Interviewer: What is the target?

Designer: A DUF1569 domain-containing protein from Leeuwenhoekiella, possibly just one domain of it.

Interviewer: And the site?

Designer: A stretch of helices and loops rich in aromatic and other nonpolar side chains. Every structure and change in binding here is computed, not measured.

Interviewer: The target sequence is MQSLFDQKAYNEIQQRVADLKQETTPLWGKMNAGQMLKHCQRPLEIAVYDKDFGLKSNFLIRAFFKKSMYNDRPFMKNMPTPKAFKITETVDFKHERDNLLKLIDAFYNLRDKEDWVPHPVFGKLTTEQWGKMQYKHLNHHLNQFKV

The starting design, a 68-residue minibinder, is DKFLSEEEKEQAREFLRFMARRNKKGARFYRRLERNLDNITVTELKDALQRQFQKNGLRGAYLAFFYQ

Modelled complex:
Amino acid sequence: MQSLFDQKAYNEIQQRVADLKQETTPLWGKMNAGQMLKHCQRPLEIAVYDKDFGLKSNFLIRAFFKKSMYNDRPFMKNMPTPKAFKITETVDFKHERDNLLKLIDAFYNLRDKEDWVPHPVFGKLTTEQWGKMQYKHLNHHLNQFKV
Amino acid sequence: DKFLSEEEKEQAREFLRFMARRNKKGARFYRRLERNLDNITVTELKDALQRQFQKNGLRGAYLAFFYQ
């Protein structure tokens, strides 16, 4: 899995987000393009701001599913979204795109960080695992919208 | 080899109840496993779930618990 802390991966993701059009329909799921852009901000807000979305840790989720968040195996197309990350309201496409691009940049600037706060669900992650996790999630939703 | 702590039992109950609700064909297994949490080790619980996941191809279903 590529890491969002690699400059090539960072440049790729930034370009794909910039190429997204408001009218683009998804290959799967119910979100529109703007809602997807806002949804993608949530995991980055955890990493960048240590934002508390009320997610709970579970030792069975860690035991069976932690590696799936940063391994090479693609996510399932209709993978469920936490209620805290579900976006059902109308959003401003340009605003959410600009915010996502800023969050991706803020996350990339943490590339030398080694003292991460534990992930609220998965516990301690290395810098590499953080970078792979964020790339995998963004890549999944950008693929969902054909970019 | 150790039995589940009270916190681990509570987390296991939450997970097993969700899996039983989501998977009608596997629901009996998950409910039976929940009833036995006082009497199984952490290793036995993980092994039983691993065998069930392999048998029924439930890789995506358990992510639904985390993301719901």

The first round changes the binder's Phe15 to Val, Leu49 to Trp and Phe66 to Met. What do the originals touch?

Designer: Phe15, in helix 1, contacts target Leu60, Ile61 and Phe65; Leu49, in helix 3, target Leu60 and Phe64; and Phe66, in the tail loop, target Ile61 and Val121. The variant is predicted to bind far worse. Trp and Met keep those partners, but Val hardly reaches the target, probably leaving a nonpolar patch uncovered.

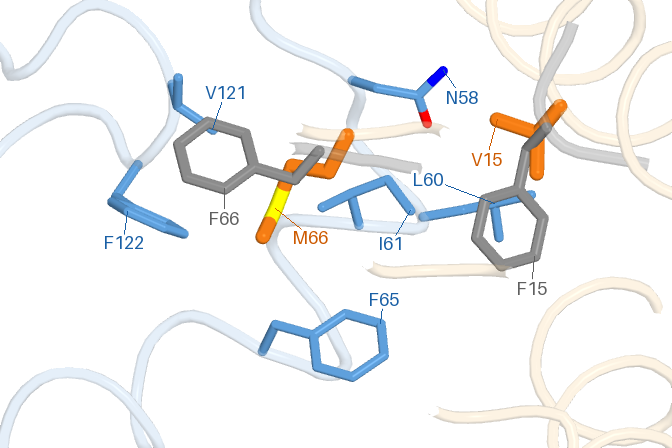
Phe66 to Met and Phe15 to Val, with old side chains gray, new ones orange, and target residues including Leu60, Ile61 and Val121 blue. The close-ups each come from a single predicted structure, whose polar contacts are dashed; the text goes by what most predictions agree on, which may be fewer bonds.

Interviewer: What about Phe53 to Val with Arg59 to Gln?

Designer: Phe53, in helix 3, rests against target Phe64, and the tail's Arg59 lies by the like-charged target Arg73. This ranks far lower. Gln moves to target Phe65, Val loses contact and the binder shifts. Any relief of repulsion seems outweighed by lost packing.

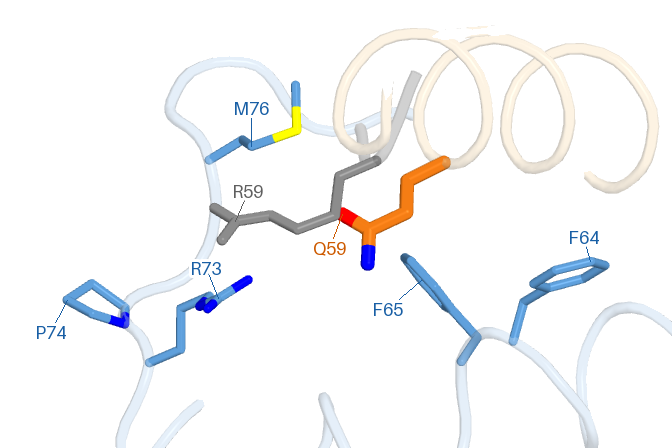
Arg59 to Gln, with target Phe65, Arg73 and Met76.

Interviewer: And Phe53 to Val with Gly60 to Ser and Ala64 to Ser?

Designer: Those tail residues graze target Met76 and Pro80, respectively. The set is predicted to be harmful. The serines add little, and Val again leaves target Phe64 as the pose shifts, which casts suspicion on the shorter side chain.

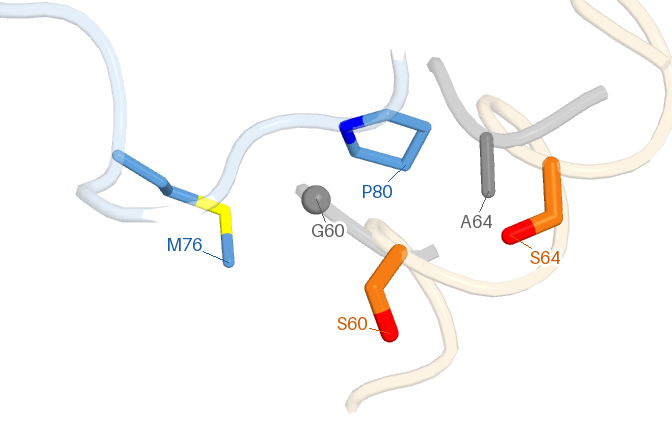
Ala64 to Ser and Gly60 to Ser, with target Met76 and Pro80.

Interviewer: Next come Leu49 to Ile, Ala61 to Gly and Tyr62 to Arg.

Designer: Leu49 meets target Leu60 and Phe64. In the tail, Ala61 has no consistent partner and Tyr62 contacts target Phe65. This ranks higher and becomes the working design. Ile keeps Leu's partners, Gly and Arg brush target Met76, and binder Arg22 and Phe66 reach target Pro80. Glycine's flexibility may help the tail settle, though no mutation can claim the gain alone.

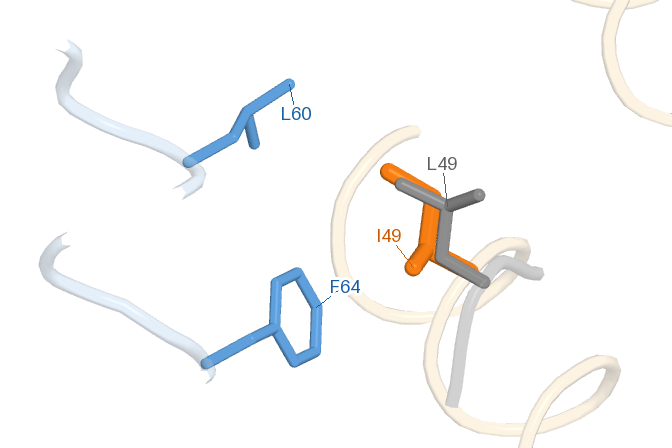
Leu49 to Ile, with target Leu60 and Phe64.

Interviewer: How about Phe53 to Met, Gly61 to Leu and Gln68 to Tyr?

Designer: Phe53 now covers target Phe64 and Phe65, Gly61 skims target Met76, and the terminal Gln68 contacts target Phe75, Met79 and His137. These are predicted to be harmless, with no gain, so none is kept. Met retains both aromatic partners, suggesting that a long nonpolar side chain suffices. Tyr trades Gln's partners for others, including a hydrogen bond to target His119.

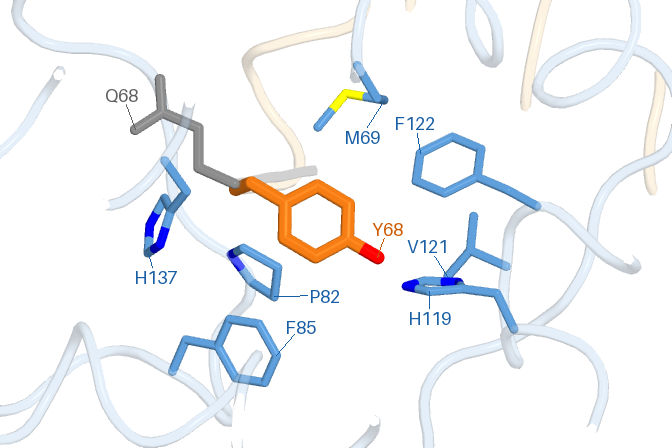
Gln68 to Tyr, with target Met69, Phe85, His119 and Phe122.

Interviewer: What of Ala12 to Ser and Tyr67 to Ser?

Designer: Ala12, in helix 1, grazes target Phe59 and Leu60, while the tail's Tyr67 lies against target Ile61, Val121 and Phe122. The ranking stays about level, and the working design stands. In a shifted pose, Ser67 hydrogen-bonds to target Thr81 and His140, perhaps offsetting the lost ring.

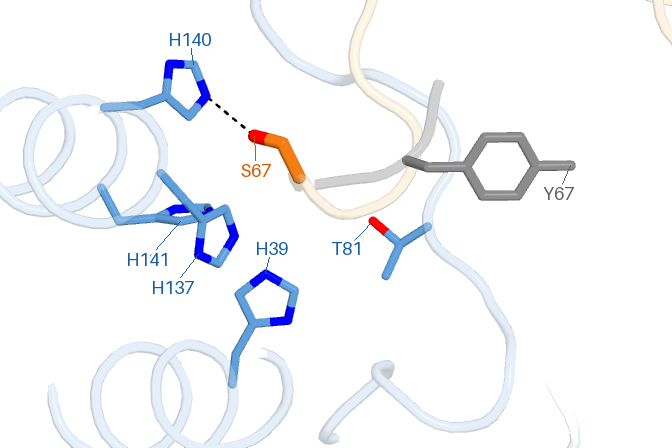
Tyr67 to Ser, with target Thr81 and His140, the old binder overlaid on the new pose.

Interviewer: Suppose the binder's Phe65 goes to Tyr and Phe66 to Leu.

Designer: The first contacts target Met76 and Met79, the second target Phe65 and Pro80. The pair is predicted to be tolerated, without benefit, and is dropped. Tyr only brushes target Arg73 and Leu keeps target Phe65. New contacts from binder Phe18 and Arg62 may compensate.

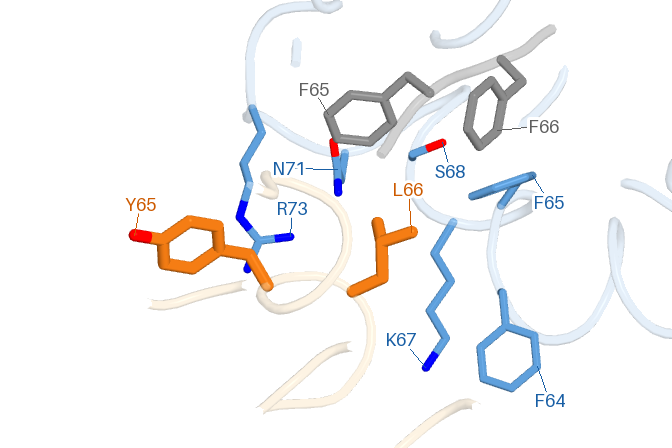
Phe65 to Tyr and Phe66 to Leu, with target Phe65 and Arg73, the old binder overlaid on the new pose.

Interviewer: And Leu45 to Tyr with Phe65 to Leu?

Designer: Leu45, in helix 3, meets target Leu60, and binder Phe65 has those methionines. The prediction is severely damaging, with no reliable placement of the binder. Tyr might crowd the helix contact, or Leu underfill the tail's, but there are no contacts to check.

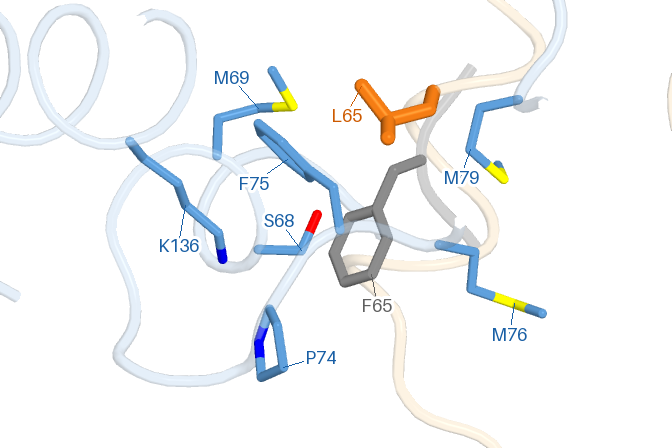
Phe65 to Leu, with target Phe75, Met76 and Met79.

Interviewer: What happens with Ala12 to Leu, Tyr67 to Trp and Gln68 to Arg?

Designer: Ala12 sits near target Phe59 and Leu60, Tyr67 on target Ile61, Val121 and Phe122, and Gln68 on target Phe75, Met79 and His137. This ranks far lower, and its pose is too uncertain to interpret. Every replacement is larger, so crowding is a possibility.

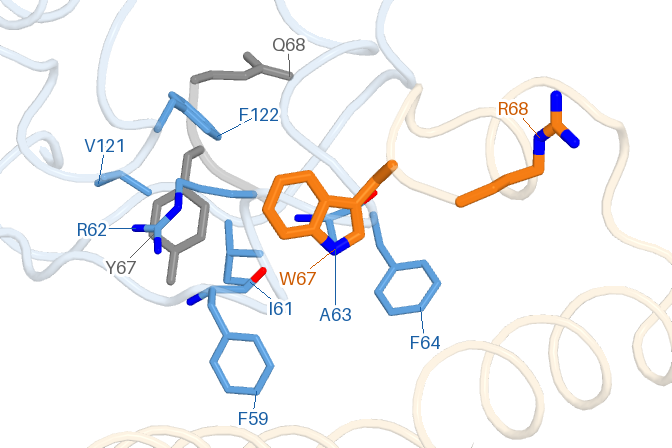
Gln68 to Arg and Tyr67 to Trp, overlaid on the earlier pose, with target Ile61, Val121 and Phe122.

Interviewer: Take Ile49 to Pro, Gln50 to Leu and Phe53 to Leu.

Designer: All lie in helix 3 against target Phe64, with Ile49 also on target Leu60 and Phe53 on target Phe65. Predicted binding is much worse. Pro loses target Leu60, Leu50 makes only glancing contact, and Leu53 disengages. Proline lacks the backbone NH a helix needs, so it may also distort this face.

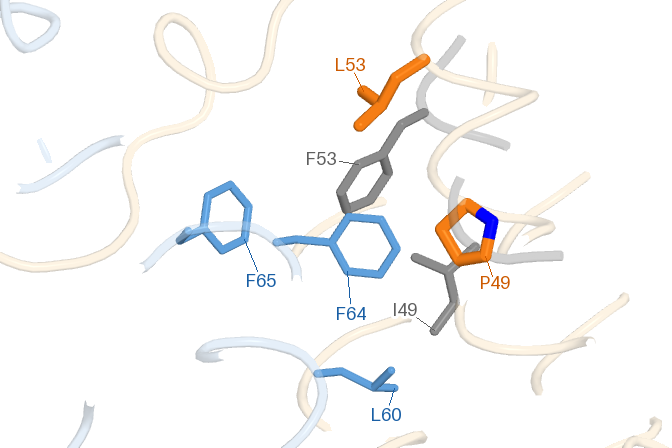
Ile49 to Pro and Phe53 to Leu, with target Leu60, Phe64 and Phe65.

Interviewer: Then Phe15 to Asp and Leu45 to Met?

Designer: Both touch target Leu60, and Phe15 also covers target Ile61 and Phe65. The pair is predicted to be very harmful, and no dependable pose emerges. Burying a charge among nonpolar residues is costly, making Asp the likelier cause.

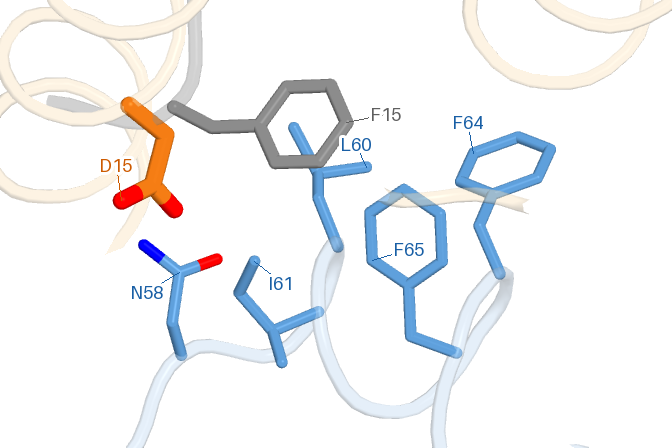
Phe15 to Asp, overlaid on the earlier pose, with target Leu60, Ile61 and Phe65.

Interviewer: What about Gln11 to Asn, Leu63 to Ile and Tyr67 to His?

Designer: Gln11, in helix 1, hydrogen-bonds to target Asn58 and the backbone of target Phe59. The tail's Leu63 grazes target Phe65, and Tyr67 occupies the patch around target Val121. This ranks lower. The pose shifts, Ile gains packing and His moves to target Phe75. Asn loses the bond to target Phe59, probably because it is shorter.

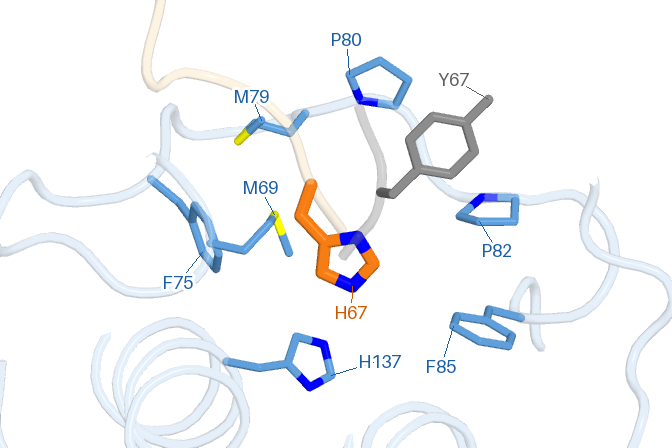
Tyr67 to His, with target Phe75, Met79 and Pro82.

Interviewer: Now Gly60 to Pro, Phe65 to Tyr and Tyr67 to Ser.

Designer: Gly60 has no regular partner, binder Phe65 contacts target Met76 and Met79, and Tyr67 covers target Ile61, Val121 and Phe122. The combination is predicted to be advantageous and becomes the working design. The pose shifts, and Tyr65 takes over Tyr67's patch, adding target Phe65 and Pro82. The backbones of Pro60 and Ser67 hydrogen-bond to target Arg73 and Thr81, respectively. Tyr65 and Ser67 each appeared in neutral rounds, so they may need each other, or proline's stiffening of the loop.

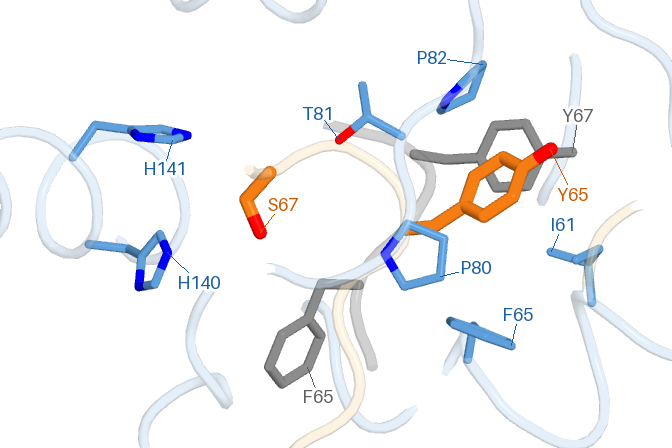
Phe65 to Tyr and Tyr67 to Ser, with target Ile61, Phe65, Thr81 and Pro82, the old binder overlaid on the new pose.

Interviewer: How do Arg62 to Tyr, Leu63 to Tyr and Tyr65 to Gln fare?

Designer: Arg62 now hydrogen-bonds to the backbone of target Pro74 and Met76, Leu63 contacts target Phe64, Phe65 and Met79, and Tyr65 fills its new patch. The variant is predicted to bind worse. As the pose shifts, Tyr62 disengages, Tyr63 keeps only target Met79, and Gln leaves the patch. Losing both hydrogen bonds and nonpolar packing probably loosens the tail.

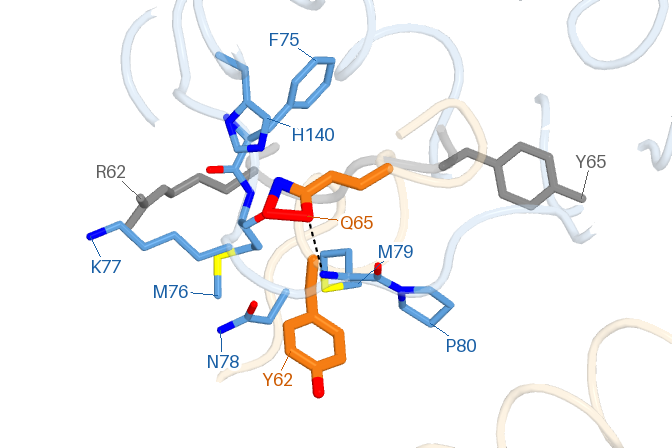
Tyr65 to Gln and Arg62 to Tyr, with target Met76, Met79 and Pro80.

Interviewer: And Arg22 to Asn with Lys55 to Arg?

Designer: Arg22, in helix 1, touches target Pro80 near the positive target Lys86. Lys55, in helix 3, makes no lasting contact. The pair is predicted to be helpful and joins the working design. Asn keeps target Pro80, Arg55 stays off the target, and binder Leu58 gains target Met76. Removing the repulsion is a plausible reason, though neither mutation appears alone.

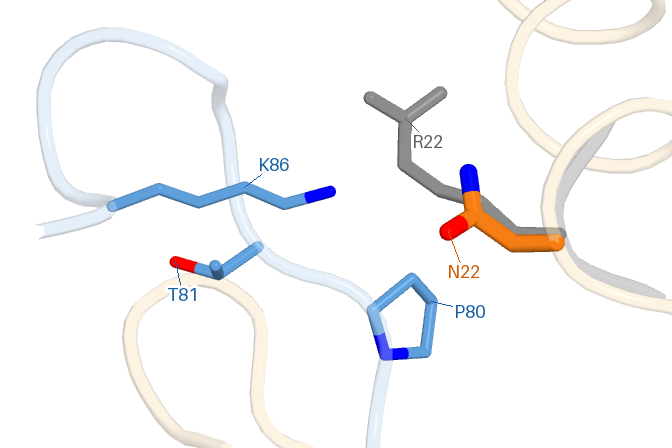
Arg22 to Asn, with target Pro80, Thr81 and Lys86.

Interviewer: Consider Phe18 to His, Ser67 to Asp and Gln68 to His.

Designer: Phe18, in helix 1, contacts target Pro80 and Thr81. Ser67 lightly touches target histidines and the loop around Pro80. Gln68 meets target Met31 and Thr81, its backbone bonding to target Trp28. This ranks lower. His18 loses target Thr81 and His68 the bond to target Trp28, yet Asp gains hydrogen bonds. The contacts don't settle the cause, though stripping water from Asp could be costly.

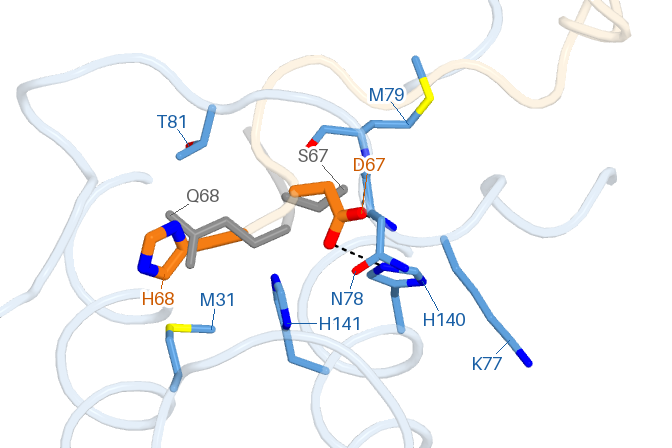
Gln68 to His and Ser67 to Asp, with target Met31, Met79, Thr81 and His140.

Interviewer: What about Glu8 to Asp and Gly57 to Pro?

Designer: Glu8, in helix 1, leans on target Phe59, and Gly57, at the tail's base, grazes target Met76. These are predicted to be highly damaging. Asp keeps its partner, but Pro has none, and binder Leu58 and Pro60 lose contacts. The loop may need a backbone shape that proline forbids.

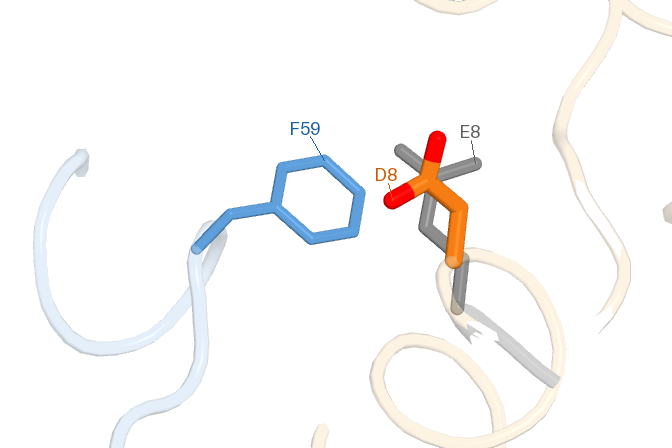
Glu8 to Asp, with target Phe59.

Interviewer: And Glu8 to Ala, Ile49 to Leu and Phe53 to Val?

Designer: Glu8 contacts target Phe59, Ile49 target Leu60 and Phe64, and Phe53 target Phe64. The variant ranks far lower. Each replacement keeps its partners, so the direct contacts explain little, though binder Leu45 loses target Leu60. Every variant with Val53 ranks lower, suggesting that it packs too thinly.

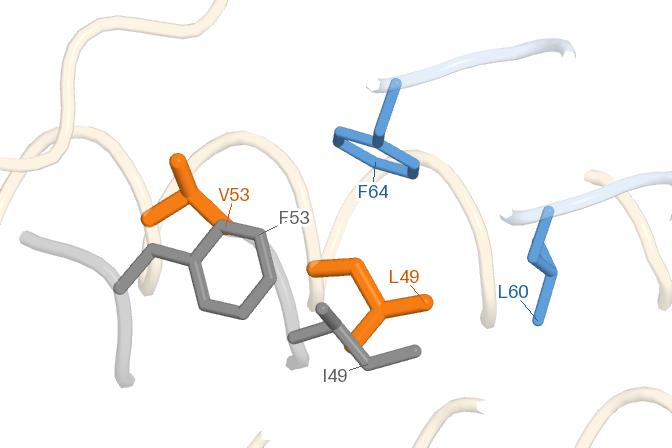
Ile49 to Leu and Phe53 to Val, with target Leu60 and Phe64.

Interviewer: Which design comes out best?

Designer: The one carrying Arg22 to Asn, Leu49 to Ile, Lys55 to Arg, Gly60 to Pro, Ala61 to Gly, Tyr62 to Arg, Phe65 to Tyr and Tyr67 to Ser. It is predicted to bind far better than the start, with a confidently modelled interface.

Its sequence is DKFLSEEEKEQAREFLRFMARNNKKGARFYRRLERNLDNITVTELKDAIQRQFQRNGLRPGRLAYFSQ

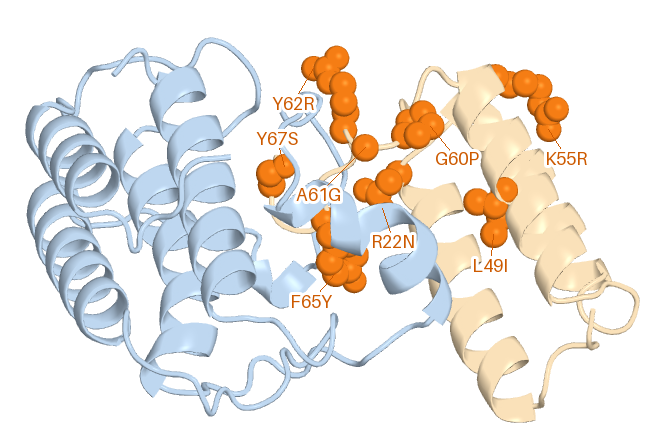
The final complex, with the target pale blue, the binder pale orange and side chains that differ from the start as orange spheres.

Interviewer: So what does this target want from a binder?

Designer: The predictions favor nonpolar cover for target Leu60, Ile61, Phe64 and Phe65, supplied by binder Phe15, Leu45, Ile49 and a long side chain, Phe or Met, at 53. Binder Gln11 adds hydrogen bonds at the edge, and a neutral residue at 22 suits the area near target Lys86.

In the tail, they favor Pro60, Gly61 and Arg62 hydrogen-bonding along the target loop, nonpolar Leu63, aromatic rings at 65 and 66 against target Val121 and Phe122, and a small Ser at 67. Since the mutations come in groups, each preference is an inference. The predictions argue against small or charged residues at binder position 15, Val or Leu at 53, Gln at 65, and proline at 49 or 57.